The target is an XRE family transcriptional regulator from Bacillaceae, possibly a single domain of it.

Target sequence: MIRNRLAIVMAEKGIKSVSELQRIIDDKGLSISRRTLDKFYNNKNNNVSYDTLETLCHALDIELHELLALGK

Starting nanobody, numbered sequentially like the target: EVQLQESGGGLVQAGGSLRLSCAASGSIAGVNRMGWYRQAPGKQREVVAVIVGDKMTAYVDSVKGRFTISRDNAKNTVYLQMNSLKPEDTAVYYCNVVWGDDDDDEEWGKGTLVTVSS

Computed backbone of the complex, before any changes:
């Protein structure tokens, strides 16, 4: 099962809200729609584009395995 | 303004269990994220567990499989069940609530001390 780690990564980095994360993304010159960001944050099962995963990893300065983990 | 009060801390032997409670003075039904953090002496406060919405939980690796976060909206309470406790878990534990979508809408409890003796 793939575990979505966005909320714990945000908590580790002191990012309190989706609005704060959106500002970080925007400030770095990256782009993701708020609707897409909300769906990912709330773990609403949709297809996830490689672009979305790349944007989140760059914005948070993390590797993909820190964002999505395979396991129990 | 909602206030948070932790309880359930105390002294416990290694391998033991404790259940922390965080009672909110108002409704938590619309709360976006709740979490438990801990701060050991001389260290920075660190996240332990978060819950998003009613069911999406995540844990730091050091507690995964031993700790369980949960919420009871009817009682306006967040819990942390801590099993297989280790001396390294000794810290003041804080409850945190983030309301809605706004950075300024968070609340912290006053903390409850957990001491795990070897």
């Amino acid at each position: 099962m793939i575990r979505n780690r966005l909320a714990i990564v945000m908590a580790e980095k002191g990012i309190k809200s989706v609005s704060e994360l959106q500002r970080i993304i925007d400030d770095k010159g990256l782009s993701i729609s708020r609707r897409t960001l909300d769906k990912f944050y709330n773990n609403k099962n949709n297809n996830v584009s490689y672009d979305t995963l790349e944007t989140l990893c760059h914005a948070l300065d993390i590797e993909l395995h820190e964002l999505l983990a395979l396991g129990k | 303004e909602v206030q948070l009060q932790e309880s359930g801390g105390g002294l416990v032997q290694a391998g033991g269990s404790l259940r922390l409670s965080c009672a909110a003075s108002g409704s938590i039904a619309g709360v976006n994220r709740m979490g438990w953090y801990r701060q050991a002496p001389g260290k920075q406060r660190e996240v332990v567990a978060v819950i998003v919405g009613d069911k999406m939980t995540a844990y730091v690796d050091s507690v995964k499989g031993r700790f369980t976060i949960s919420r009871d909206n009817a009682k306006n309470t967040v819990y942390l069940q801590m099993n297989s406790l280790k001396p390294e878990d000794t810290a003041v534990y804080y409850c945190n609530v983030v309301w809605g979508d706004d950075d300024d809408d968070e609340e912290w409890g006053k903390g409850t001390l957990v001491t795990v003796s070897s």

All structures and binding effects described here are computed predictions, not laboratory measurements.

## Variant 1: CDR1 and CDR2

N32T+Y59G ranks worse than the starting design. The binder's N32 originally rests against target Y41, while its Y59 only grazes target R5 and I8. The variant cannot be placed reliably on the target, so the loss could come from either mutation.

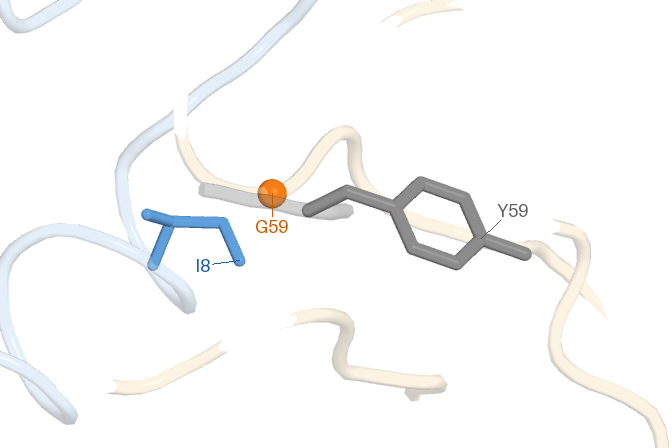
Y59G near target I8, with the old side chain in gray, the new one in orange and target residues in blue. In every panel, a dashed line is a polar contact in that particular model; the text goes by what most predictions agree on, which may be fewer bonds.

## Variant 2: Moving an aspartate

N32D+D102S leaves predicted affinity about level. D32 hydrogen-bonds to target Y41, but CDR3 position 102 gives up its faint contact with target S17, and binder D101 loses its backbone hydrogen bonds to S17 and S19. Gain and loss may cancel, and the starting design stays.

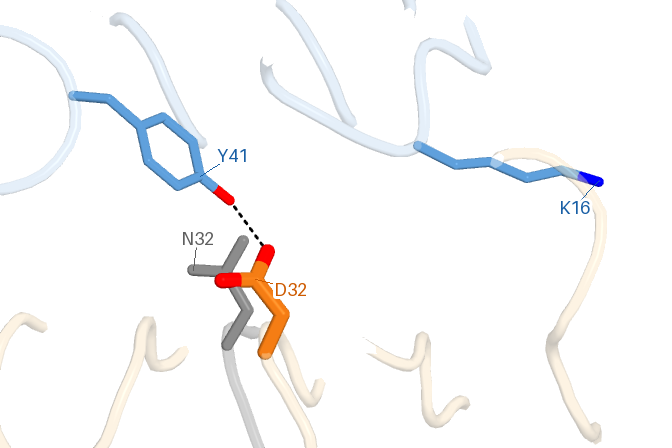
N32D with target K16 and Y41.

## Variant 3: Tyrosine in CDR2

With M56Y+D101E+D104N, computed binding goes up. Binder M56 lay against target N43; the tyrosine also reaches N4 and hydrogen-bonds to its backbone. E101 keeps the salt bridge to target R34 and the backbone bond to S17, though not that to S19, and position 104 remains free.

The broader reach of the ring is a plausible, unisolated cause. All three mutations are carried forward.

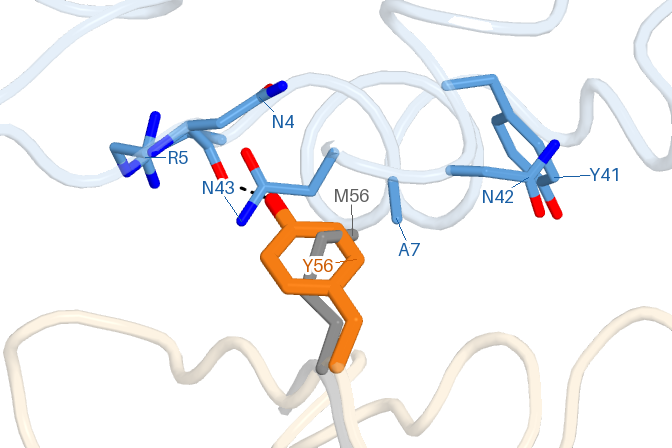
M56Y with target N4, R5, A7, Y41, N42 and N43.

## Variant 4: Two rings and an acid

V52W+A58Y+V98E is expected to reduce affinity sharply. In the best design so far, CDR2 residues V52 and A58 sit against target Y41 and I8, and V98 in CDR3 meets target K16. Large rings may crowd these spots, and glutamate may suit the last poorly despite the lysine's charge, but no dependable complex emerges to check this.

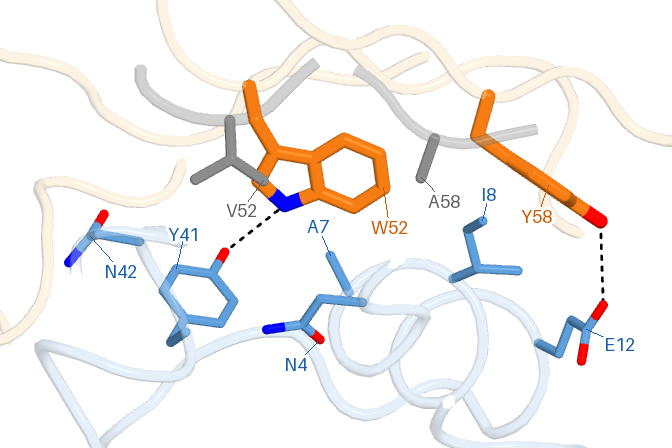
V52W and A58Y with target N4, A7, I8, E12, Y41 and N42.

## Variant 5: Positions 33 and 56

The modelled interaction gets much weaker with R33I+Y56S. Binder R33 in CDR1 lies against target A11 and hydrogen-bonds to the I15 backbone, a bond an isoleucine side chain cannot make. Serine also removes the ring beside target N4 and N43. The variant's placement is uncertain, and either loss could matter.

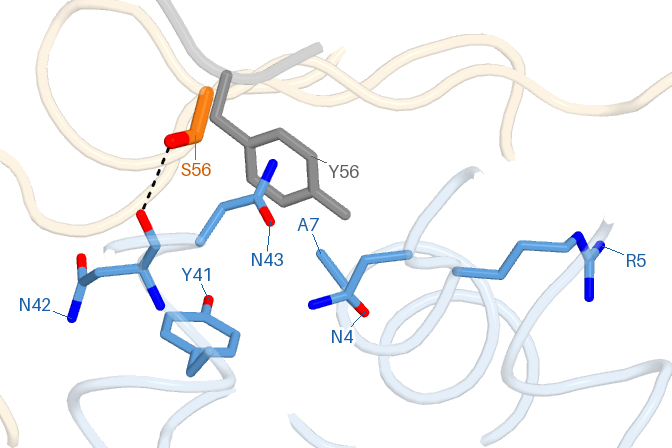
Y56S with target N4, R5, A7, Y41, N42 and N43.

## Variant 6: Tyrosine and asparagines

N32Y+Y56N+V98N ranks far worse. Binder N32, which now hydrogen-bonds to target Y41, becomes much bulkier, while small polar amides replace the ring beside target N4 and the valine against K16. Three contact sites change together, and the prediction settles on no clear arrangement to tell their effects apart.

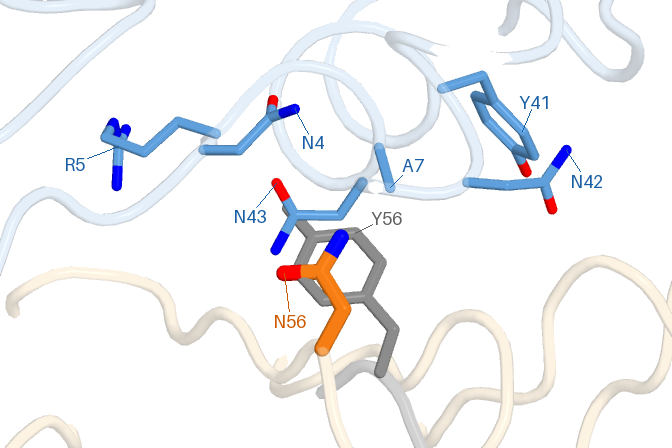
Y56N with target N4, R5, A7, Y41, N42 and N43.

## Variant 7: Aspartate, serine and glycine

Y56D+A58S+E101G ranks about the same as the best design so far and is not kept. D56 holds target N43 but loses N4, and S58 meets target I8 much as alanine did. G101 forfeits the R34 salt bridge and only brushes S17. The contacts do not explain the unchanged result, but neither the ring nor that bridge appears indispensable.

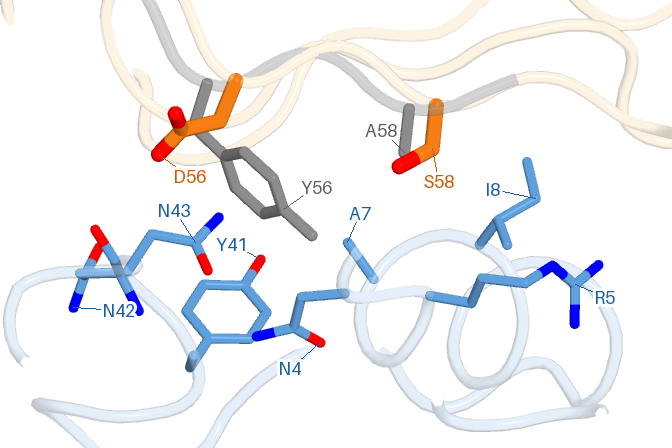
Y56D and A58S with target N4, R5, A7, I8, Y41, N42 and N43.

## Variant 8: Rearranging acids

Computed binding holds roughly steady with Y56E+E101D+D103G. E56 trades target N4 for a hydrogen bond to N43. D101 regains the backbone bond to S19 but lacks the R34 salt bridge.

G103 gives up the aspartate's bonds to target S17 and R23, yet also removes a negative charge near target E20. That relief, and a new salt bridge from framework D61 to target R5, may offset the losses. Variant 3 remains the best design so far.

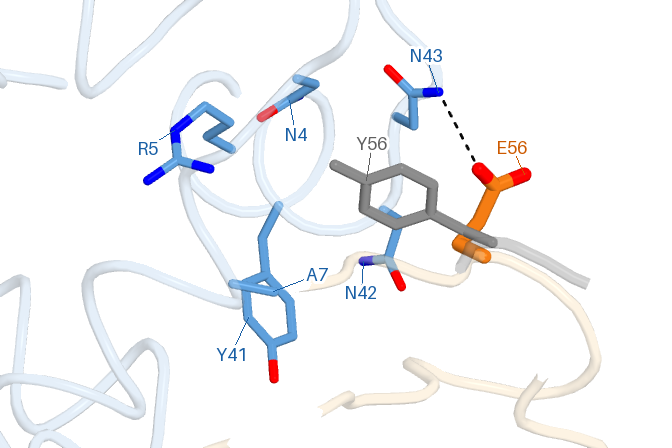
Y56E with target N4, R5, A7, Y41, N42 and N43.

## Variant 9: Alanine and lysine in CDR2

Predicted affinity falls with V50A+Y59K. Binder V50 covers target A7 and I8, a nonpolar patch on a helix that alanine would fill less well. Y59 makes only glancing contact with target R3 and I8, yet both variants that replace it fare worse, so it may have a supporting role. With no trustworthy complex, both explanations remain open.

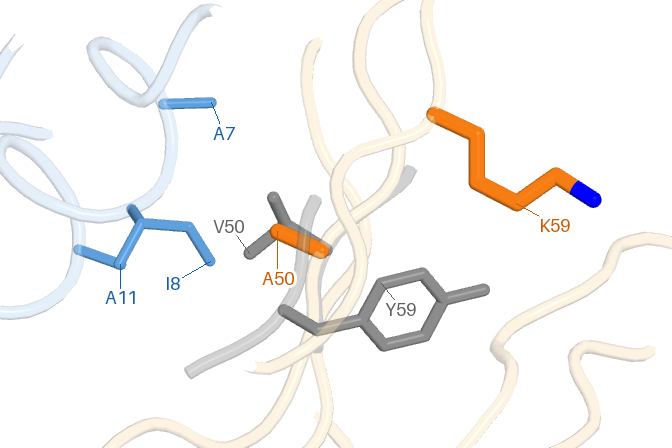
V50A and Y59K with target A7, I8 and A11.

## Variant 10: Opposite charges in CDR2

V50R+Y56D makes the modelled interaction far weaker, and the binder finds no convincing position. Y56D was tolerated in variant 7, albeit with different partners, so suspicion falls on V50R. A long, charged side chain is a poor chemical match for target A7 and I8.

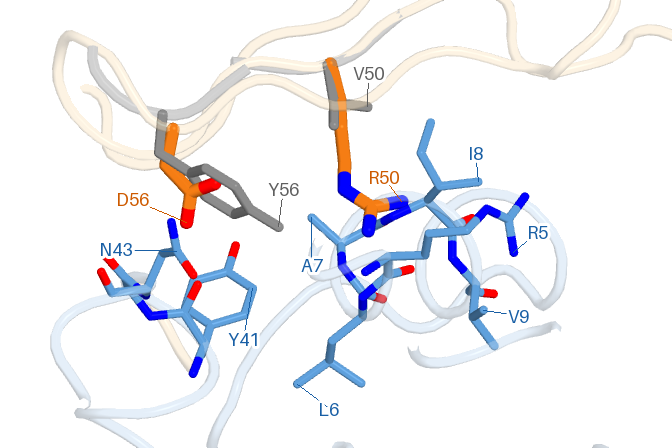
Y56D and V50R laid onto the earlier design's pose, with target R5, L6, A7, I8, V9, Y41, N42 and N43.

## Variant 11: Arginine and alanine

Computed binding goes down with N32R+Y56A. R32 loses the hydrogen bond to target Y41 and just skims N42. A56 is too short to reach target N4 and hardly meets N42 or N43. Binder E101 gains a backbone bond to target S19, apparently too little to compensate.

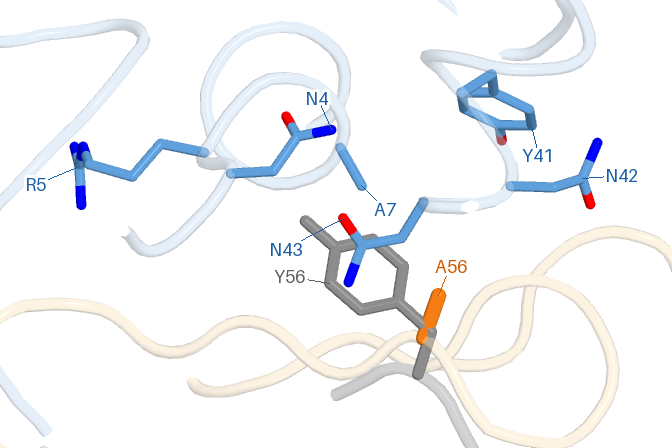
Y56A with target N4, R5, A7, Y41, N42 and N43.

## Variant 12: Proline in CDR3

N104P+E106D is expected to enhance affinity greatly. N104 had no lasting contact, whereas proline nestles against target K16, S17 and E20, where a loop enters a helix. D106 preserves the salt bridge to K16. Binder E101 gains hydrogen bonds to target S19, and N32 bonds to the K16 backbone.

Proline restricts backbone motion, so it may both add contact surface and steady CDR3. Both mutations are carried forward.

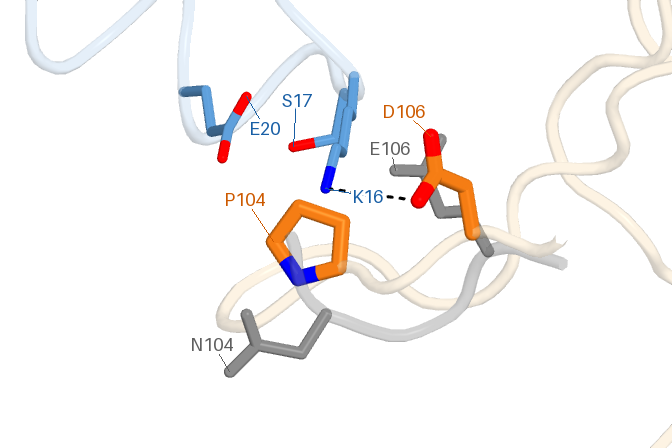
N104P and E106D with target K16, S17 and E20.

## Variant 13: Trimming CDR3

V98A+D102G ranks far worse. Binder V98 leans on target K16, and D102 now hydrogen-bonds to target S19 and, through its backbone, to R23. Alanine offers less surface and glycine may loosen the loop, although the predicted complex is too uncertain to confirm either idea.

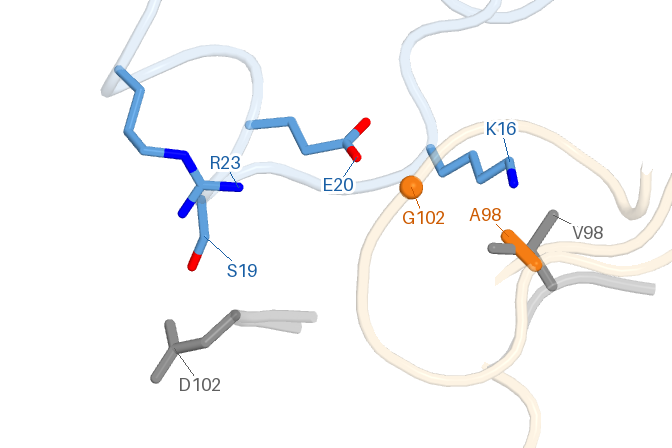
D102G and V98A laid onto the earlier design's pose, with target K16, S19, E20 and R23.

## Variant 14: Leucine and glutamine

Predicted affinity falls steeply with Y56L+P104Q. Leucine contacts target N42 and N43 but cannot make the hydrogen bond to N4. Q104 keeps only a trace of contact with target K16.

The backbone bonds from binder N32 to K16 and from E101 to S19, which arrived with proline, disappear, as does a salt bridge from binder D61 to target R3. Since position 56 has tolerated other replacements, losing proline is the likelier cause.

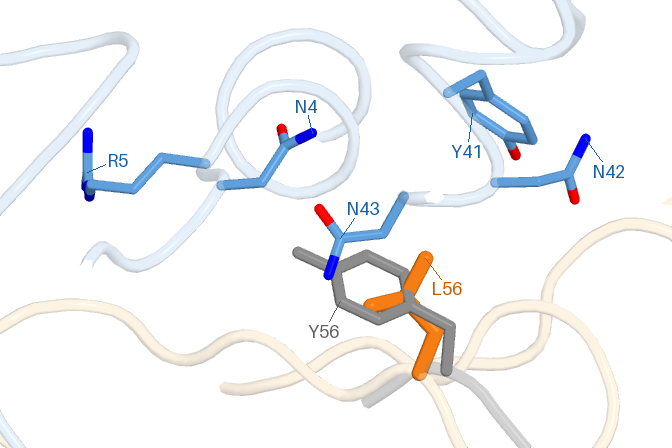
Y56L with target N4, R5, Y41, N42 and N43.

## Variant 15: Beside the interface

With V31I+M34A+T57K, the modelled interaction gets stronger. None of these CDR1 and CDR2 positions contacts the target consistently, before or after. Binder Y56 adds contact with target N42, while N32 loses its bond to the K16 backbone. The contacts do not account for the gain, which may reflect altered loop shape. This becomes the best design so far.

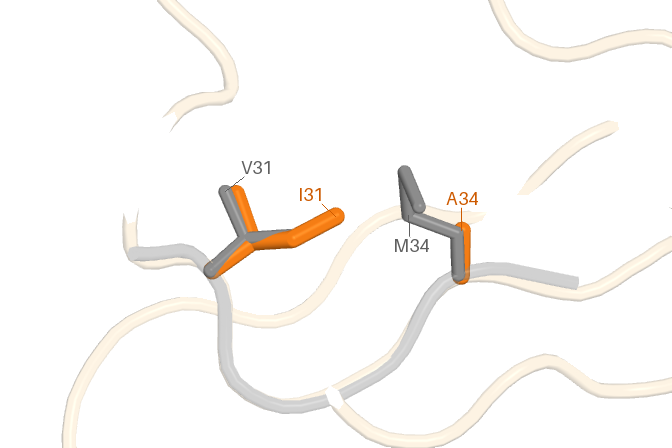
V31I and M34A, with no target residue close enough to draw.

## Variant 16: Phenylalanine and lysine

Y56F+D102K ranks better, and both mutations are kept. F56 loses the hydrogen bond to target N4 but lies against N4, N42 and N43, suggesting the hydroxyl is dispensable. K102 drops the bond to target S19 and retains its backbone bond to R23, while binder R33 regains contact with target K16. Removing an acid near target E20 may help, though neither mutation is tested alone.

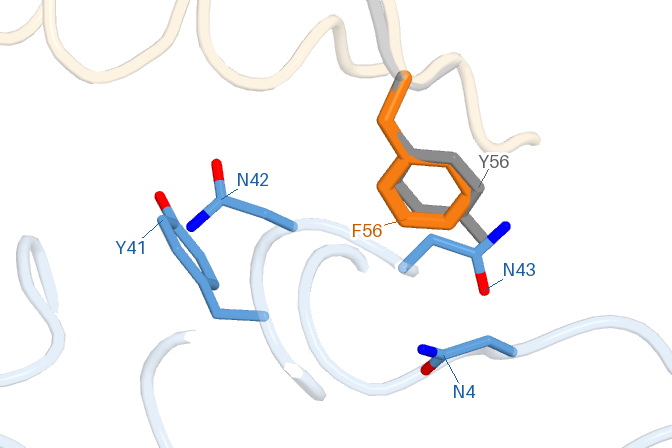
Y56F with target N4, Y41, N42 and N43.

## What this target wants from a binder

Variant 16 is the best design overall and ranks far better than the start, with a confidently predicted interface. It carries V31I+M34A+M56F+T57K+D101E+D102K+D104P+E106D.

Final sequence: EVQLQESGGGLVQAGGSLRLSCAASGSIAGINRAGWYRQAPGKQREVVAVIVGDKFKAYVDSVKGRFTISRDNAKNTVYLQMNSLKPEDTAVYYCNVVWGEKDPDDEWGKGTLVTVSS

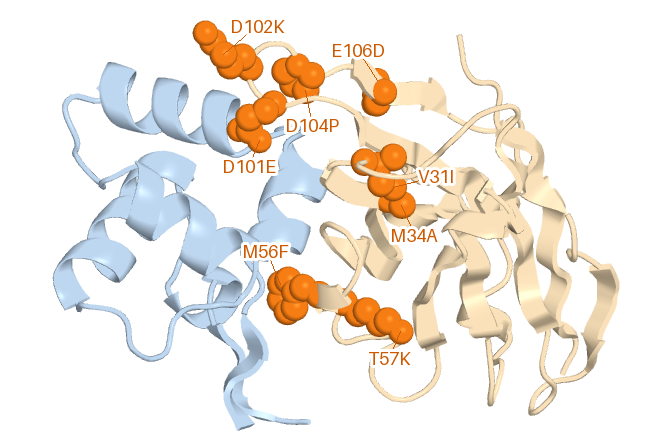
The final complex, with the target in pale blue, the binder in pale orange and side chains that differ from the start as orange spheres.

The predictions favor compact nonpolar side chains over the target helix bearing A7, I8 and A11, supplied by binder V47, V50, A58 and V60. Around target Y41, they favor keeping V52 and a small hydrogen-bonding residue at 32, with R33 also reaching the I15 backbone. Phenylalanine at 56 suits target N4, N42 and N43, although acids can be tolerated at that position.

In CDR3, the best-supported preference is proline at 104, against target K16, S17 and E20. The favored arrangement also puts valine at 98 and an acid at 106 against K16, with E101 linking S17, V18, S19 and R34.

The predictions argue against shrinking or charging position 50, large rings at 52 and 58, bulky residues at 32, and replacing R33, Y59, V98 or P104. Because mutations always came in groups, these cautions are inferences from combinations.